Substitutions in a minibinder against archaeal ribosomal protein uL6

A lone tyrosine sits on a strand at the site considered here, among a mix of charged, polar and hydrophobic side chains. It belongs to uL6, a protein of the archaeal large ribosomal subunit.

Target sequence: MVKIAFFKEELEIPDGVKVTLEGNHQIRVKGPNGNIKKDFSHIRGIKVSVKDKKVIFSTNFPKSGTLALTKTVVSIINNLIIGVQTNYKYVSKIAYSHFPCSIRIDKKNKRLFVENFLGERAPRSSKYPDNVKVELKGDDVYFIGPDKELLGQSAANVKMACKIRKKDPRVFQDGVYLYKKQLGEEVFWEIT

Starting binder, a helical design of 63 residues: DEEEYEEILVELLKEREKVKTPEEFEEFLEKLEESKKRLFELTEDEELRSFIDMFILFFMSGQ

Predicted complex (target, then binder):
Amino acid sequence: MVKIAFFKEELEIPDGVKVTLEGNHQIRVKGPNGNIKKDFSHIRGIKVSVKDKKVIFSTNFPKSGTLALTKTVVSIINNLIIGVQTNYKYVSKIAYSHFPCSIRIDKKNKRLFVENFLGERAPRSSKYPDNVKVELKGDDVYFIGPDKELLGQSAANVKMACKIRKKDPRVFQDGVYLYKKQLGEEVFWEIT
Amino acid sequence: DEEEYEEILVELLKEREKVKTPEEFEEFLEKLEESKKRLFELTEDEELRSFIDMFILFFMSGQ
């Protein structure tokens, strides 16, 4: 069993991206296509600094839980650095067998309504965050933004709003399913 | 307590890493929702809740 006295990891800051520390534990990531702040104040022993176009994360004498959470923070910031340069797109497919359904976007209230789902009179609905842009293209729903965790949340929310709890052969395939993830126009994950 | 919420978050991270199929991910999301309720019962501090929610969102993002 190896005890780690230090953990250190560095992320490079590409040209066009600015990473700043606000307060003791807040990190702002700004680029041409996004400006996002995250707060990491509650991880004990995490030290964050910005030097020489690098974001440096270190943890002294970490407990095993602290080390795992610190690695997650590094991943979150790395994803933001990428996303503020070129926004992510998560694409969900509207699927139905008998009752054609459609999505209506209420941008004022940041909600999606899945209408005529399973022929139901009341639409299924879900919320999406302010930093997520939602677009419809045919049977596809696009969730777009610099913060891929928020895109994943948005896609999961609408999928769960359309969850079918009864097993009925007419409804096995109906839903809104995430099937493609992109960085800009480049697909990096797609279910077949 | 500070250590209790860390333990719950670490447990969720380990369970997330085991997820391989869409069906397993749906099961994980149900567990995640239950764990979020437990986490928020541990504190009413809005800053700690916001911090916890950041990890919940990361776990929901999928692969």
């Amino acid at each position: 069993m190896v005890k780690i006295a230090f953990f250190k990891e560095e992320l490079e800051i590409p040209d066009g991206v600015k990473v700043t520390l606000e307060g003791n534990h807040q990190i702002r990531v700004k680029g041409p296509n996004g400006n996002i702040k995250k707060d990491f104040s509650h991880i004990r022993g995490i030290k964050v600094s910005v030097k020489d176009k690098k974001v440096i994360f270190s943890t002294n004498f970490p407990k095993s839980g602290t080390l795992a959470l610190t690695k997650t923070v590094v991943s979150i910031i790395n994803n933001l650095i990428i996303g503020v340069q070129t926004n992510y797109k998560y694409v969900s497919k509207i699927a139905y067998s008998h009752f054609p359904c459609s999505i209506r976007i209420d941008k004022k209230n940041k909600r999606l309504f899945v209408e005529n789902f399973l022929g139901e009179r009341a639409p299924r609905s879900s919320k999406y965050p302010d930093n997520v842009k939602v677009e419809l293209k045919g049977d596809d729903v696009y969730f777009i933004g610099p913060d891929k965790e928020l895109l994943g949340q948005s896609a999961a929310n609408v999928k769960m709003a359309c969850k079918i709890r009864k097993k009925d052969p007419r409804v096995f395939q109906d839903g809104v399913y995430l099937y493609k993830k992109q960085l800009g126009e480049e697909v990096f994950w797609e279910i077949t | 307590d500070e250590e209790e919420y860390e333990e719950i978050l670490v447990e969720l991270l380990k369970e997330r890493e085991k997820v391989k199929t869409p069906e397993e991910f749906e099961e994980f999301l149900e567990k995640l929702e239950e764990s979020k309720k437990r986490l928020f019962e541990l504190t009413e501090d809005e800053e700690l809740r916001s911090f916890i929610d950041m990890f919940i969102l990361f776990f929901m993002s999928g692969q």

All structures and binding outcomes here come from computation, and none has been checked by experiment. Each candidate is built on the working design, the best so far, and compared with it. The starting binder has no reliably modelled position on the target.

The first candidate makes L29->S in binder helix 2 and F58->L in helix 3, where the old contacts are unknown. Predicted binding is reduced. The binder still finds no dependable placement, so contacts cannot explain why, and both substitutions are dropped.

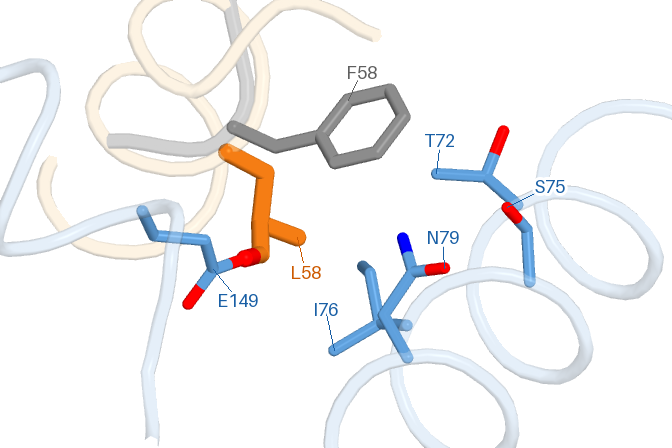
F58->L near target T72, I76 and E149, with the old side chain gray, the new one orange and target residues blue. In every panel, a dashed line is a polar contact in that particular model; some don't hold up in repeat predictions, and the text doesn't count them.

Next come L9->V in helix 1 and F55->V in helix 3, again without known contacts. The pair comes out behind in the prediction and is discarded. Placement remains uncertain, though both substitutions remove hydrophobic bulk, which may matter.

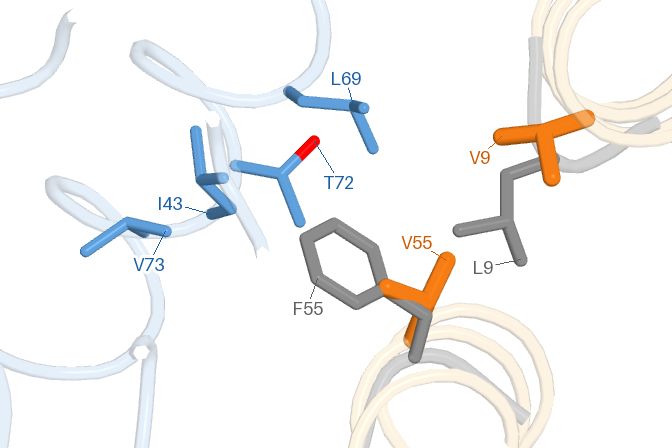
F55->V and L9->V with target I43, L69, T72 and V73.

F55->L then changes the same phenylalanine alone. The predicted effect is negative, still with no trustworthy pose. Since neither smaller side chain has helped, the ring's size or shape may be useful, and F55 stays.

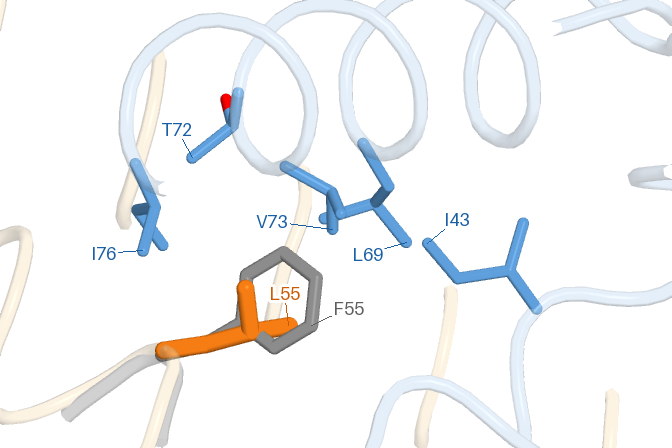
F55->L with target I43, L69, V73 and I76.

S61->E replaces a serine, with no established partners, near the end of helix 3. Predicted affinity increases, and the binder now has a defined pose. E61 forms a hydrogen bond with target Y90 and a salt bridge with K181, and lies against Y90 and K148. Its length and negative charge probably reach partners that serine cannot. E61 enters the working design.

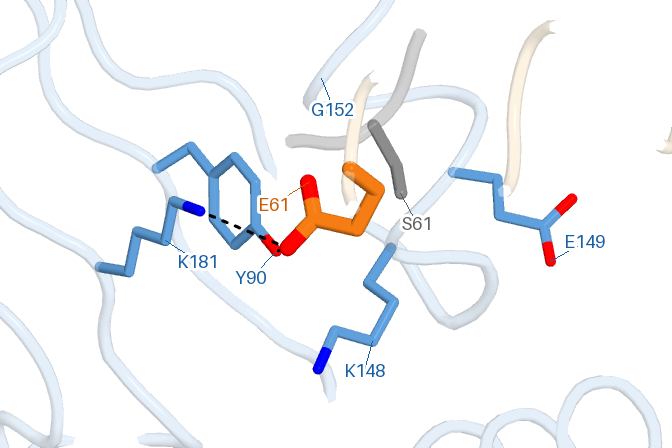
S61->E with target Y90, K148 and K181.

L48->I alters a helix 3 leucine resting against target H42. Predicted binding is essentially unchanged. Isoleucine keeps that contact, while binder Y5 loses its hydrogen bond to the H42 backbone. Either isomer seems adequate here, and L48 is retained.

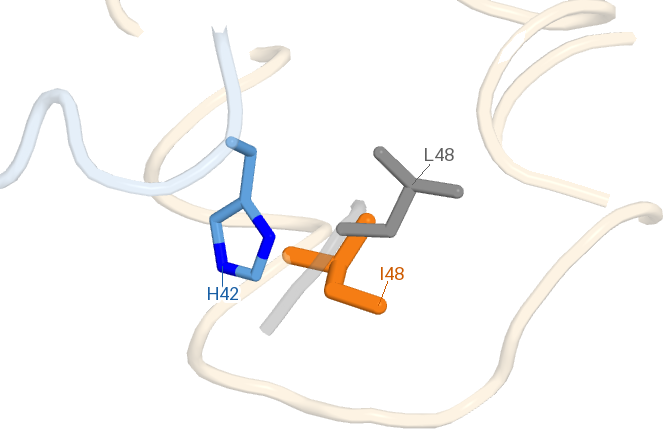
L48->I beside target H42.

The next candidate pairs S50->N with L57->P in helix 3. S50 has no consistent partner, and L57 touches target Q153. Predicted binding is improved, and both are carried forward. N50 has no consistent partner either, but P57 meets target E149, L150 and Q153. Binder L29, E30 and M60 gain contacts with target M160, K163 and Q153, respectively, while M54 leaves I76 and F58 leaves S75. Proline usually strains a helix, so the gain may reflect a resettling of the binder, though neither substitution is isolated.

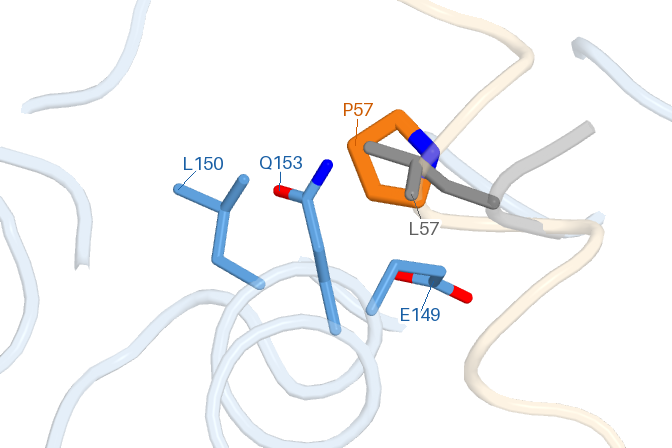
L57->P with target E149, L150 and Q153.

In helix 2, E26->K reverses a charge that grazes target K163, and L29->W enlarges a side chain lying on M160. This candidate falls far behind in the prediction and is dropped. The binder loses its defined pose. Repulsion from K163, crowding by tryptophan, or both could be responsible.

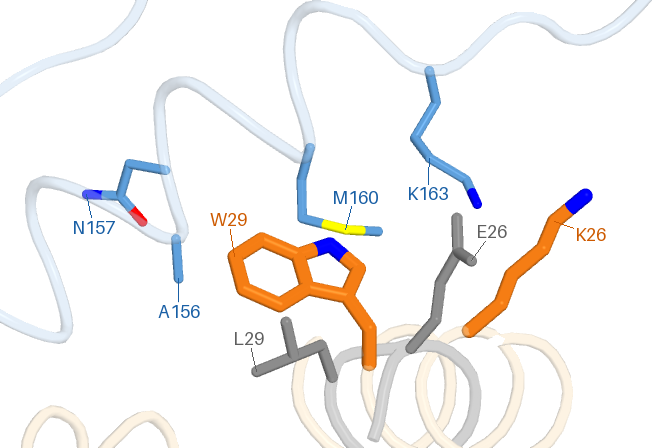
L29->W and E26->K with target A156, M160 and K163.

E47->R and M54->Y both lie in helix 3, where E47 brushes target D39 and H42, and M54 rests on K38 and D39. Predicted affinity decreases sharply, so neither is kept. R47 only skims target S41 and H42, while Y54 adds contact with F40 and a hydrogen bond to the D39 backbone. These contacts do not explain the loss, and they show that an added hydrogen bond guarantees nothing.

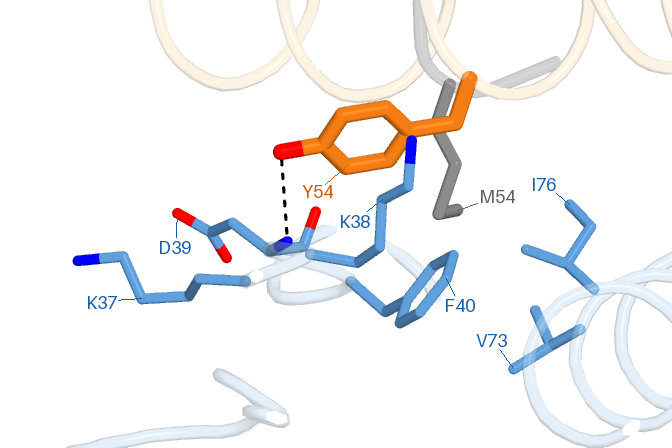
M54->Y with target K38, D39 and F40.

P57->T is combined with F58->Y. The proline touches target E149, L150 and Q153, and the phenylalanine touches T72, I76 and E149. The predicted effect is positive, and both join the working design. Each keeps its neighbours, and T57 adds a hydrogen bond to Q153. Elsewhere, binder E30 gains a salt bridge with target R165, and N50 now touches and hydrogen-bonds to D39. Threonine supplies a hydroxyl and restores the backbone NH that proline lacks, a plausible benefit, but Y58 may contribute too.

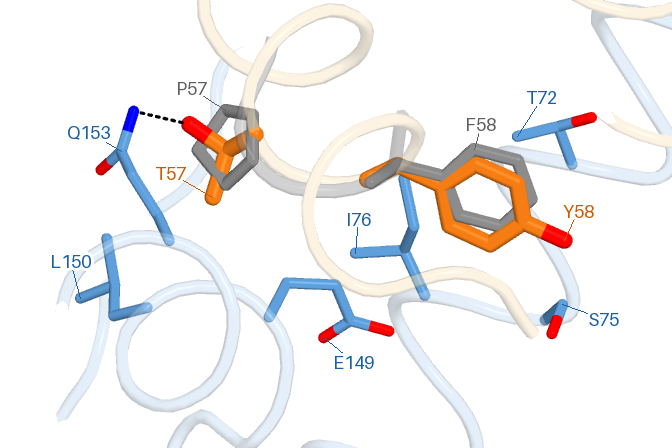
F58->Y and P57->T with target T72, I76, E149 and Q153.

F25->Y changes a helix 2 residue barely reaching target K159, and M54->L changes one now lying against K38 and I76. Predicted binding is greatly reduced, and the pair is rejected. Y25 only brushes target A156 and K159. L54 keeps methionine's partners and adds F40, and E30 settles against K163, but binder N50 and F51 lose their hold on target D39. Branched leucine may fit less well than flexible methionine, although the new hydroxyl at 25 could also be costly.

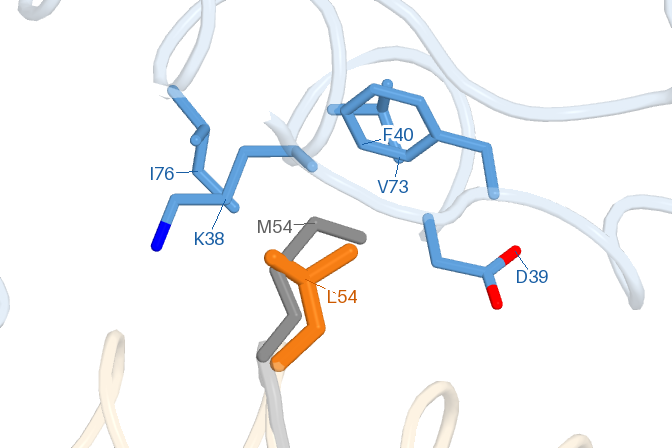
M54->L with target K38, D39, F40 and I76.

Y58->F and E61->S restore two starting residues. Y58 lies on target T72, I76 and E149, while E61 engages Y90, K148, G152 and K181, close to the like-charged E149. The candidate comes out behind in the prediction and is set aside. F58 keeps the same contacts. S61 hydrogen-bonds to E149 but loses Y90, K148 and K181, and binder E30 loses its bridge to R165. Together with the earlier gain from S61->E alone, this suggests that glutamate's partners outweigh the nearby repulsion.

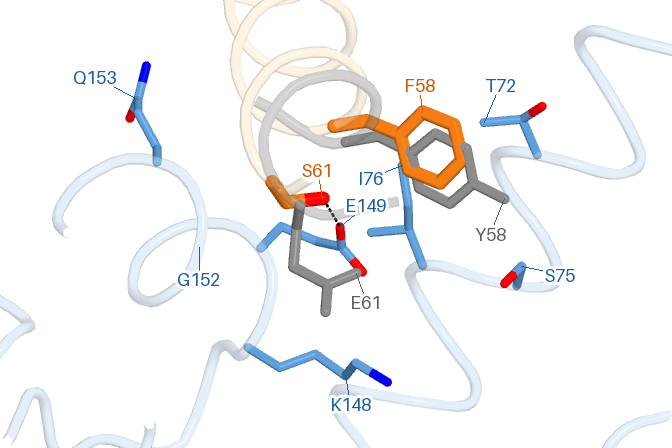
E61->S and Y58->F with target T72, I76, K148 and E149.

E30->K and E47->I remove two acidic side chains. E30 bridges to target K163 and R165, and E47 now touches and hydrogen-bonds to H25. The predicted effect is strongly negative, so both glutamates stay. K30 finds no lasting partner, I47 merely grazes target D39, S41 and H42, and binder N50 and F51 come away from D39. A positive charge facing a basic patch and the lost bond to H25 are both plausible causes.

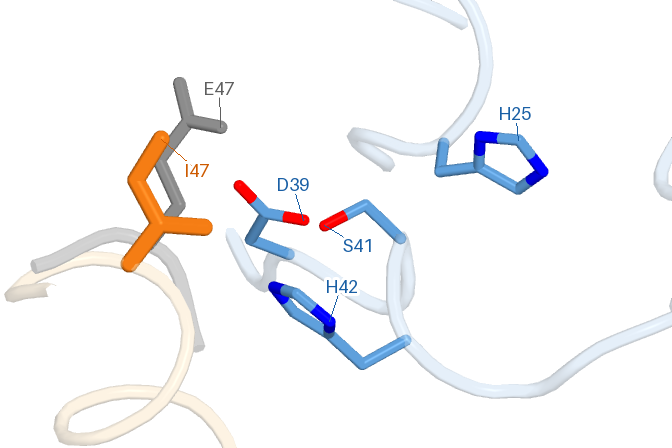
E47->I with target H25, D39, S41 and H42.

E30->D shortens the side chain bridging to target K163 and R165, while M54->L again replaces the methionine on K38 and I76. Predicted affinity decreases, and neither is adopted. Both keep their partners, yet the N50 hydrogen bond and F51 contact with target D39 disappear, as does binder F55's contact with V73. Both candidates carrying L54 loosen the hold on D39, which casts suspicion on leucine without isolating it.

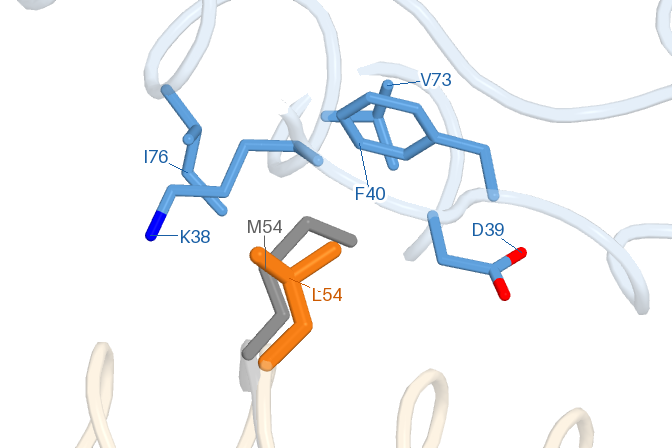
M54->L with target K38, D39, V73 and I76.

E30->V, made alone, removes the carboxylate that pairs with target K163 and R165. Predicted binding is about the same, and E30 remains. Valine only lightly touches M160 and K163, so those salt bridges apparently add little overall, perhaps because water competes for the charges. Mere loss of the bridges is therefore unlikely to explain the drop with K30 and I47.

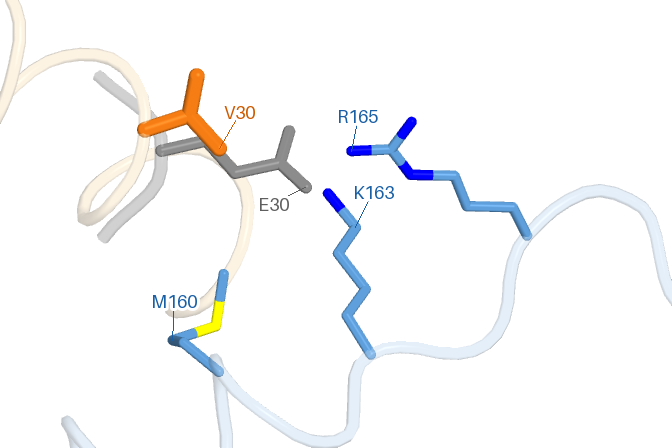
E30->V with target M160, K163 and R165.

E26->D shortens a side chain now bridged to target K163, and T57->P replaces the threonine that touches E149, L150 and Q153. Predicted binding is reduced, and both are discarded. D26 pairs with target K159 instead, and P57 keeps its neighbours but loses the hydrogen bond to Q153. Binder M54 shifts from I76 toward D39 and F40, while N50's hydrogen bond and F51's contact with D39 vanish. This fits a preference for threonine over proline, although D26 may share the cost.

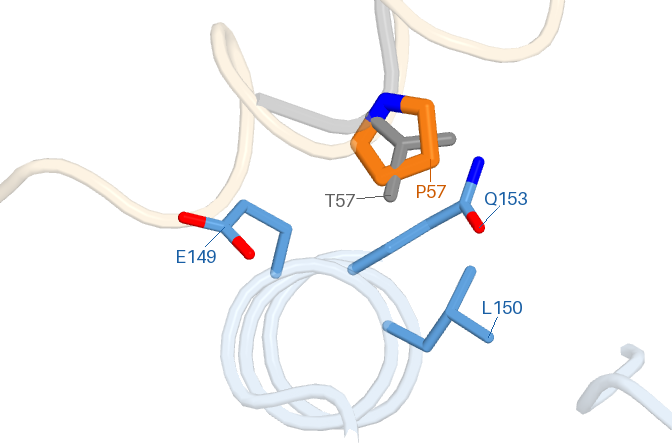
T57->P with target E149, L150 and Q153.

The best design overall carries S50->N, L57->T, F58->Y and S61->E. It comes out far ahead of the start in the prediction, with a confidently modelled interface.

Final sequence: DEEEYEEILVELLKEREKVKTPEEFEEFLEKLEESKKRLFELTEDEELRNFIDMFITYFMEGQ

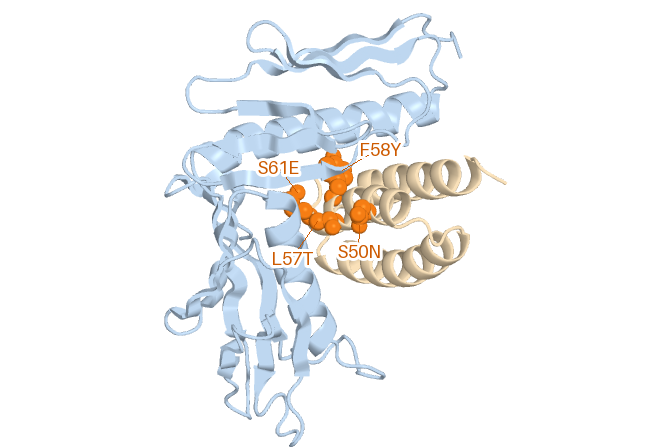
The final complex, with the target pale blue, the binder pale orange and side chains that differ from the start as orange spheres.

Against this target, the predictions favor an interface carried mainly by binder helix 3. The clearest preference is glutamate at 61, reaching target Y90 and K181. They also favor phenylalanine at 55 against target L69, T72 and V73, and, on evidence from paired substitutions, flexible methionine at 54 against K38 and I76. Threonine at 57 and asparagine at 50 offer hydrogen bonds to target Q153 and D39, while an aromatic ring at 58 covers T72 and I76.

Around this core, binder F51 and L48 meet target H42, E47 bonds to H25, and L9, V10 and L13 in helix 1 cover the surface around A68 and L69. Helix 2 sets L29 on target M160 and E26 beside K163. Position 48 tolerates isoleucine, and position 30 tolerates valine. The predictions argue against shrinking F55 and, less conclusively, against lysine at 26 or 30, tryptophan at 29, replacing E47 or M54, and changes that loosen the hold on target D39.